# Fitting a helical minibinder to a PEP-utilizing protein

How can a small protein hold a surface that mixes oily side chains with charges and exposed backbone? Covering nonpolar groups is rewarding, but each polar group stripped of water needs a new partner. That is the problem posed by our target, a PEP-utilizing protein from Mycobacteriales, possibly a single domain of it.

Target sequence: MARRRAEQRRLAGIVPPTVFSGSWEPSPSSAAALAAGDTLRGVGVCGGRVRGRVRIVRPETIDDLQPGEILVAEVTDVGYTAAFCYAAAVVTELGGPMSHAAVVAREFGFPCVVDAQGATRFLPPGALVEVDGATGEIHVVELASEDGPALPGSDLSR

Starting binder: SRKEYIEYLDKRLKELLEKILELYKKMEKNKKYSKEDEKEYKRLKKEFRKVRKEFLKQPAELAQQ

Every structure and binding effect described here is computed rather than measured. The 65-residue starting binder, our first running best, has no reliably predicted position on the target. Mutations always belong to the binder, and residues numbered above 65 to the target.

## R52V

R52 lies in helix 2. Does R52V weaken or strengthen the predicted grip?

Result: It weakens it. Neither design docks convincingly, so contacts cannot tell us why.

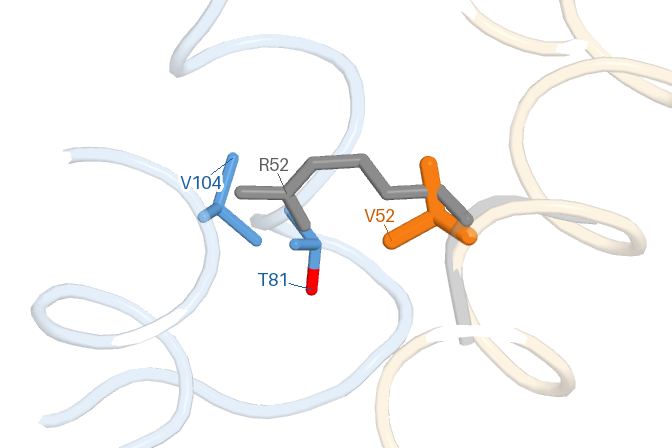
R52V near target T81 and V104, with the old binder laid onto the new pose (old side chain gray, new orange, target residues blue). Dashes in these pictures mark polar contacts in a single prediction; a bond that most other predictions lack is treated as absent in the text.

## R49E + R52W

Is predicted binding enhanced by exchanging two helix 2 arginines for an acid and a large aromatic?

Result: No, it is diminished. There is still no dependable pose to interpret.

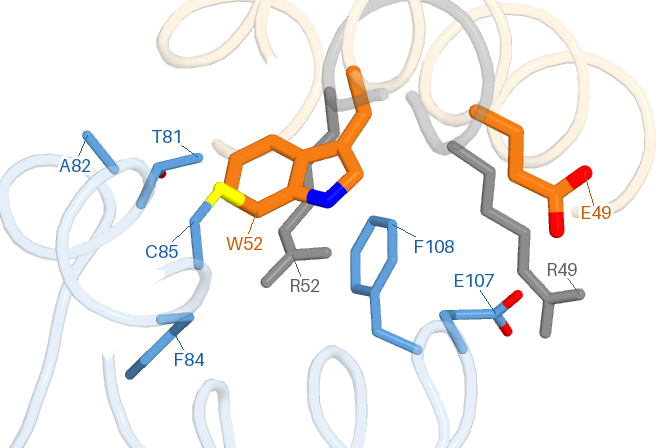
R49E and R52W near target C85, E107 and F108, with the old binder laid onto the new pose.

## L17F + K45G + L56I

L17 sits in helix 1, K45 and L56 in helix 2. What do you predict these mutations do to target engagement?

Result: Probably weaker engagement, so we keep the starting design. Glycine can destabilize a helix, but the placement is too uncertain to support an explanation.

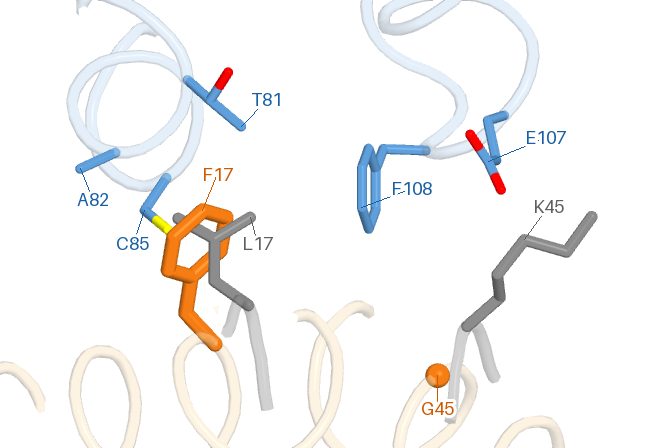
L17F and K45G near target T81, C85, E107 and F108.

## K14H + P59S

Is replacing K14 in helix 1 and P59 in helix 2 favourable for binding?

Result: Yes, it is predicted to be favourable, and this mutant becomes the running best. A credible pose emerges: H14 lies against target Y86 and hydrogen-bonds to it, while S59 grazes P67. The new bond may help, as may removing a helical proline.

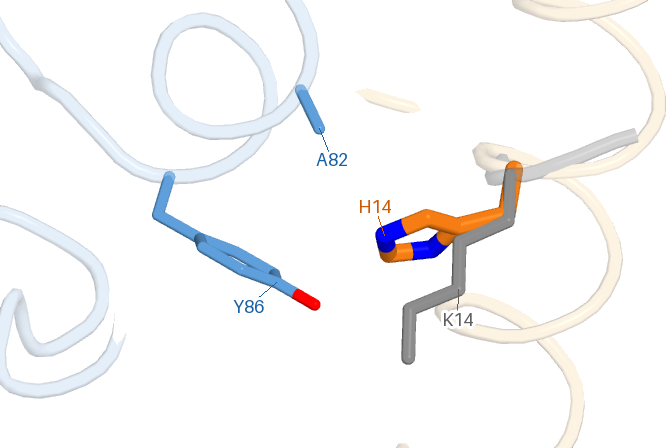
K14H beside target A82 and Y86.

## L17M + I20R + F48W + F55M

Binder L17 touches target T81 and A82, I20 meets F108, F48 covers C85 and F108, and F55 rests against P67 and Y86. Does changing all four weaken or strengthen the grip?

Result: It greatly weakens the predicted grip, and the pose becomes unreliable. A charge beside F108 or an oversized ring at position 48 could be responsible.

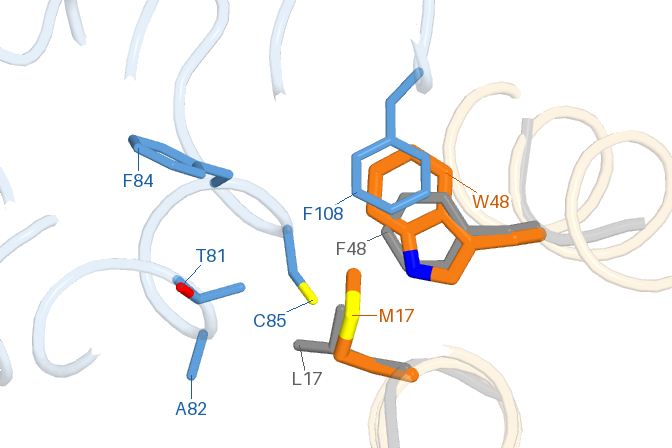
L17M and F48W near target T81, C85 and F108, with the mutant laid onto the earlier pose.

## L21N + S59K

L21 contacts target T81, and S59 brushes P67. Is binding enhanced by asparagine and lysine here?

Result: No, predicted binding is diminished, with no trustworthy docking. Losing the nonpolar leucine may matter, though we cannot separate that from adding lysine.

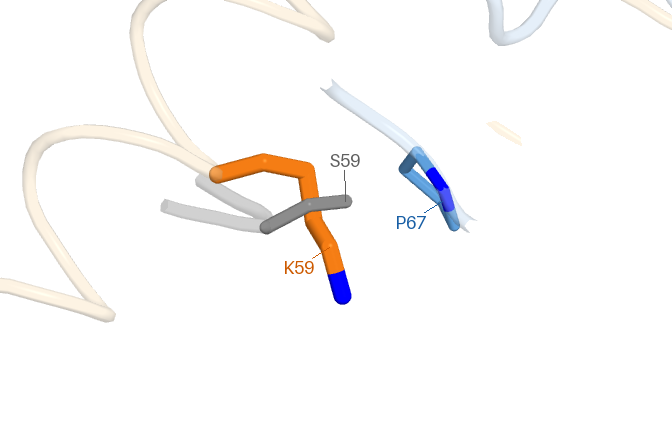
S59K beside target P67.

## L13A + F48L

L13 and F48 both rest on target C85, and F48 also meets F108. What happens to engagement when both shrink?

Result: Much weaker engagement is predicted, and the binder has no settled position. Smaller side chains plausibly leave a hollow around C85.

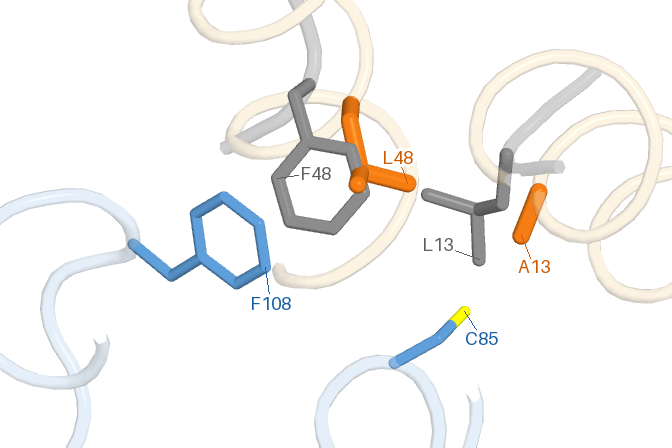
L13A and F48L near target C85 and F108.

## L21F + K45L

L21 touches target T81, while K45 forms a salt bridge with E107. Are phenylalanine and leucine favourable replacements?

Result: Yes, predicted binding improves, and both are carried forward. F21 keeps the T81 contact, and L45 lies against E107 and F108. Binder I20 leaves F108, and R49 loses its bond to the R106 backbone. Added nonpolar burial may outweigh the lost interactions.

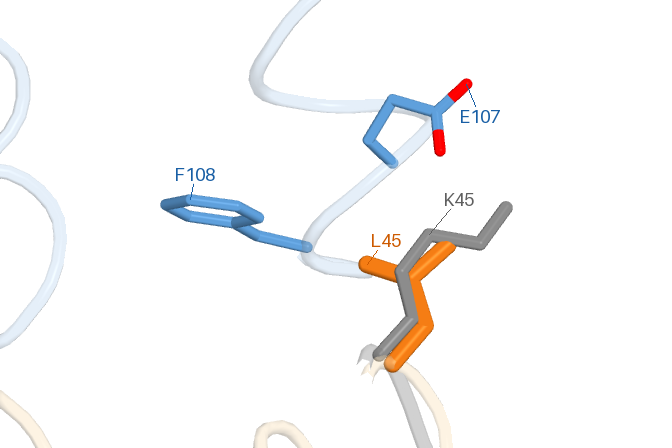
K45L beside target E107 and F108.

## D10P + Y24K + L56F

In helix 1, D10 hydrogen-bonds to target Y86 and Y24 has no lasting contact. L56 touches P67 and Y86. Does this trio weaken or strengthen the grip?

Result: It weakens the modelled grip. Yet F56 spreads over P67, G68 and C85 through A88, K24 skims E107, and binder I20 and F21 reach F108. P10 touches Y86 without the hydrogen bond and may distort its helix. Broader contact need not mean a better fit.

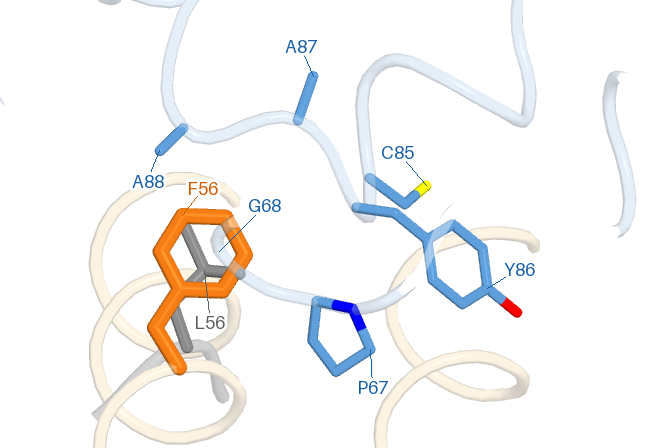
L56F among target P67, G68, C85, Y86, A87 and A88.

## R52K + S59P

R52 hydrogen-bonds to the target backbone at F84, C85 and A87 and leans on C85 and F110. S59 touches P67. How should engagement respond to these mutations?

Result: It is predicted to weaken. K52 keeps the F84 and A87 bonds but loses the C85 bond and the F110 contact, while P59 leaves P67. Either mutation could carry the cost.

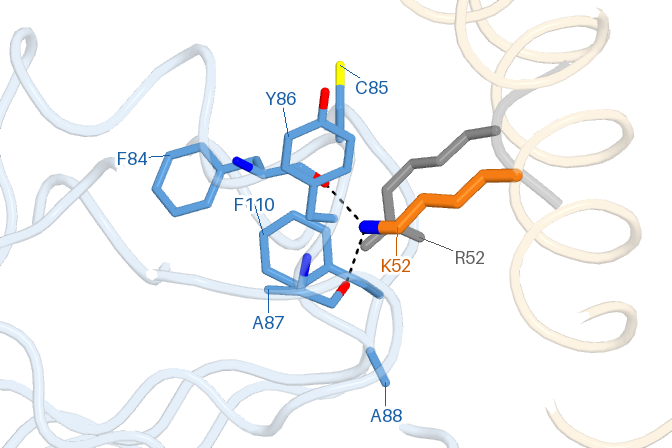
R52K near target F84, C85, A87 and F110.

## L17M

L17 nestles against target T81, A82 and F108. Is binding enhanced by methionine alone?

Result: No, computed binding is diminished. M17 keeps A82 and F108 but trades T81 for C85. In these surroundings, the more flexible chain may fit less well.

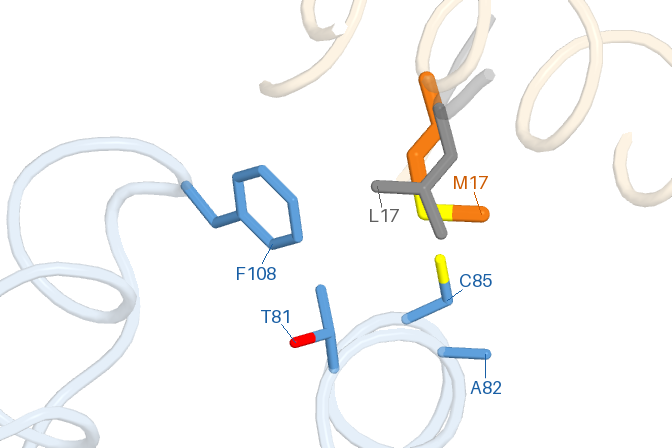
L17M among target T81, A82, C85 and F108.

## Y24K

Y24 makes no persistent contact with the target. Is lysine a favourable change?

Result: Yes, the prediction is favourable, and K24 joins the running best. It has no steady partner either, and binder F21 loses target T81, so contacts do not explain the gain.

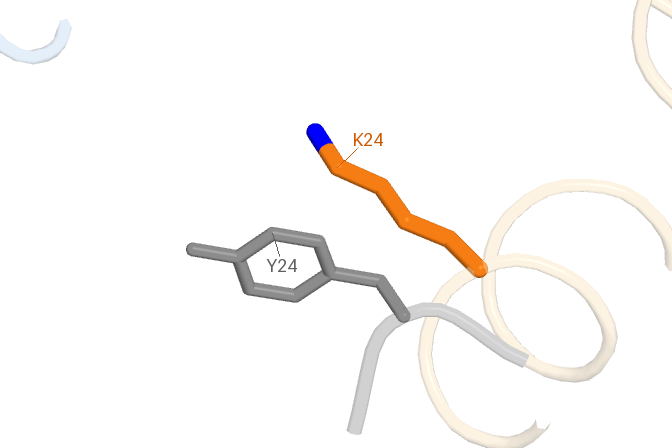
Y24K, with no target residue close enough to draw.

## D10P + I20V + K32N

D10 bonds to target Y86, whereas I20 and the loop residue K32 have no regular partners. Do these mutations weaken or strengthen the grip?

Result: They weaken the predicted grip. P10 only grazes Y86, V20 and N32 stay uninvolved, and L17 loses A82, although F21 gains T81 and F108 and R49 bonds to the R106 backbone. Proline is again a suspect, without being isolated.

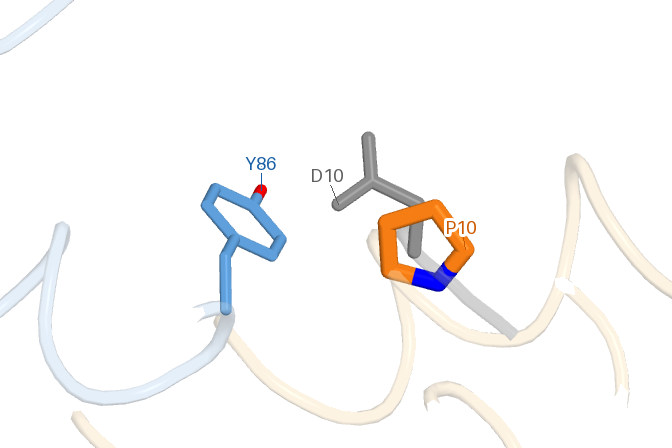
D10P beside target Y86.

## L17M + I20V + K46R + R52K

L17 touches target T81, A82 and F108. R52 bonds to the F84 and A87 backbone and touches C85 and F110, while I20 and K46 lack steady contacts. Is binding enhanced by this combination?

Result: Yes, predicted binding is enhanced, and all four are kept. M17 meets T81, C85 and F108, V20 reaches F108, and K52 retains those backbone bonds. R46 stays uninvolved. Binder F21 gains T81 and F108, and K24 reaches E107. Since L17M alone was unfavourable, its effect seems to depend on context, perhaps on shared packing around F108.

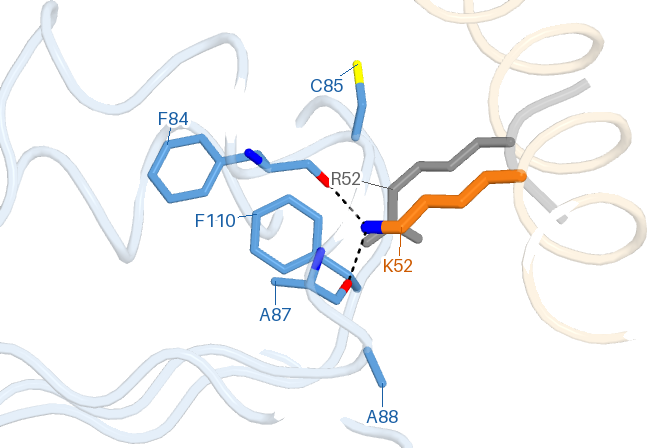
R52K near target F84, C85, A87, A88 and F110.

## L13K + K52M

Both old residues touch target C85, and K52 bonds to the F84 and A87 backbone. What do you expect for engagement when the charge moves from position 52 to 13?

Result: Far weaker engagement is predicted, with no reliable pose. Methionine's side chain cannot donate those bonds, and K13 may force a charge into nonpolar packing.

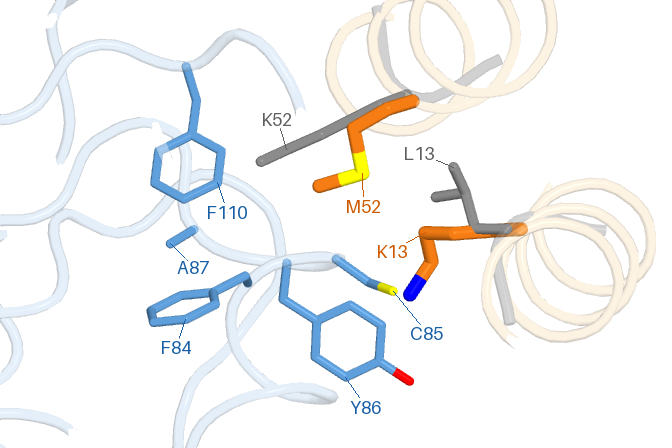
L13K and K52M near target F84, C85 and A87, with the mutant laid onto the earlier pose.

## K24R + L56E

K24 now forms a salt bridge with target E107, and L56 rests on P67 and A88. Are arginine and glutamate favourable here?

Result: No, they are predicted to be strongly unfavourable. R24 preserves the bridge, but E56 loses P67 and merely brushes G68 and Y86 through A88. An acid in place of nonpolar packing is the likelier cause.

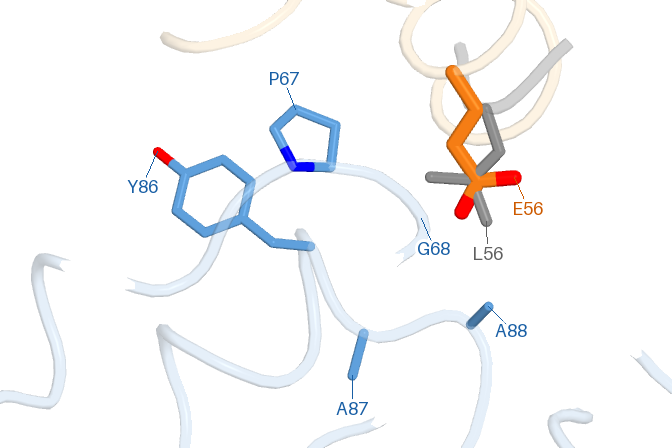
L56E near target P67, G68, Y86, A87 and A88.

## K29R

K29, in helix 1, has no stable target contact. Does arginine weaken or strengthen the grip?

Result: Neither; the predicted grip is essentially unchanged, and we keep K29. R29 preserves the charge and likewise finds no partner.

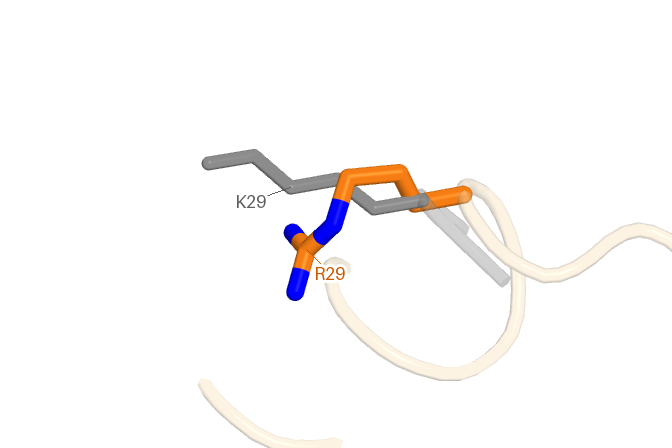
K29R, with no target residue near enough to show.

## K24E + Y41K + K53P

K24 pairs with target E107. In helix 2, Y41 hydrogen-bonds to that same glutamate, while K53 has no steady contact. Is binding enhanced by this mutant?

Result: Yes, modelled binding is enhanced, giving a new running best. K41 takes over the salt bridge, although E24 puts a like charge near E107. Binder H14 gains A82, and R49 loses F108 and G109. The new bridge may drive the gain, but no mutation is isolated, and P53 could reshape the helix without touching the target.

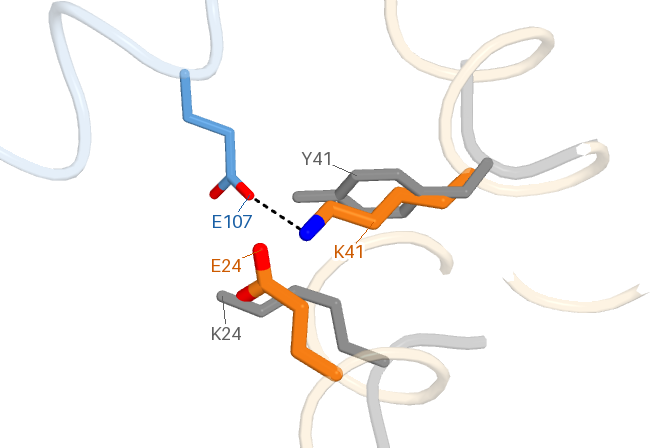
K24E and Y41K beside target E107.

## E24K

E24 sits close to target E107, acid beside acid. What follows for engagement if we restore lysine?

Result: Essentially no change is predicted, so E24 stays. K24 does form a salt bridge with E107. Perhaps it adds little once K41 is paired there, or water screens these charges.

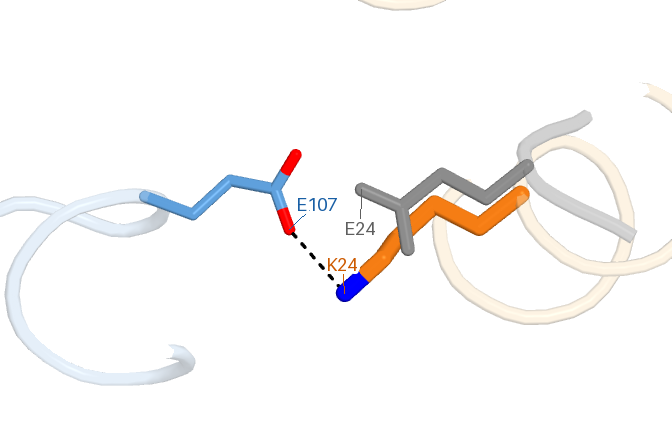
E24K beside target E107.

## What this target asks of a binder

The overall best is the mutant made by K24E + Y41K + K53P, with a confidently modelled interface and far better predicted binding than the start. Altogether it carries K14H + L17M + I20V + L21F + Y24E + Y41K + K45L + K46R + R52K + K53P + P59S.

Final binder: SRKEYIEYLDKRLHELMEKVFELEKKMEKNKKYSKEDEKEKKRLLREFRKVKPEFLKQSAELAQQ

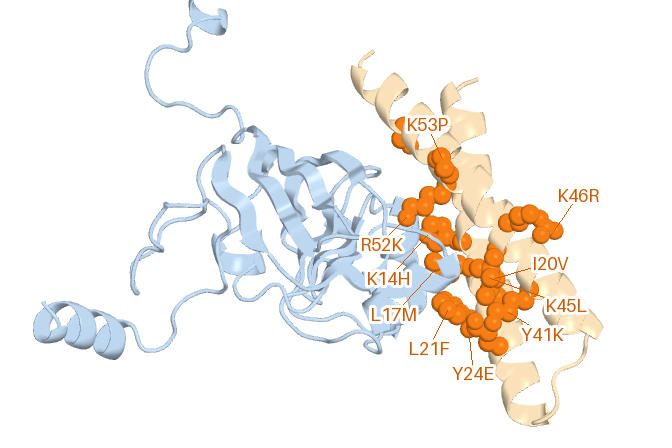
The final complex, with the target pale blue, the binder pale orange and side chains that differ from the start as orange spheres.

The predictions favour a nonpolar face spanning both helices. Binder L13, M17 and F48 gather around target C85, while M17, V20, F21, L45 and F48 surround F108. Size matters too: shrinking positions 13 and 48 together is very costly, and methionine at 17 is unfavourable alone, though present in the best combination. Toward target P67, they favour aromatic F55, aliphatic L56 and small S59, with F55 and H14 also lying against Y86.

Around that face, they favour specific polar partners: D10 for target Y86, lysine or arginine at 52 for the F84 and A87 backbone, and a positive charge for E107, supplied by K41 while R49 bonds to that glutamate's backbone. Another positive charge at 24 then brings no predicted benefit.

They disfavour designs with charges at 13, 20 or 56, proline at 10, asparagine at 21, or a nonpolar residue at 52. Each warning comes from combined mutations, so the blame on any single position remains an inference.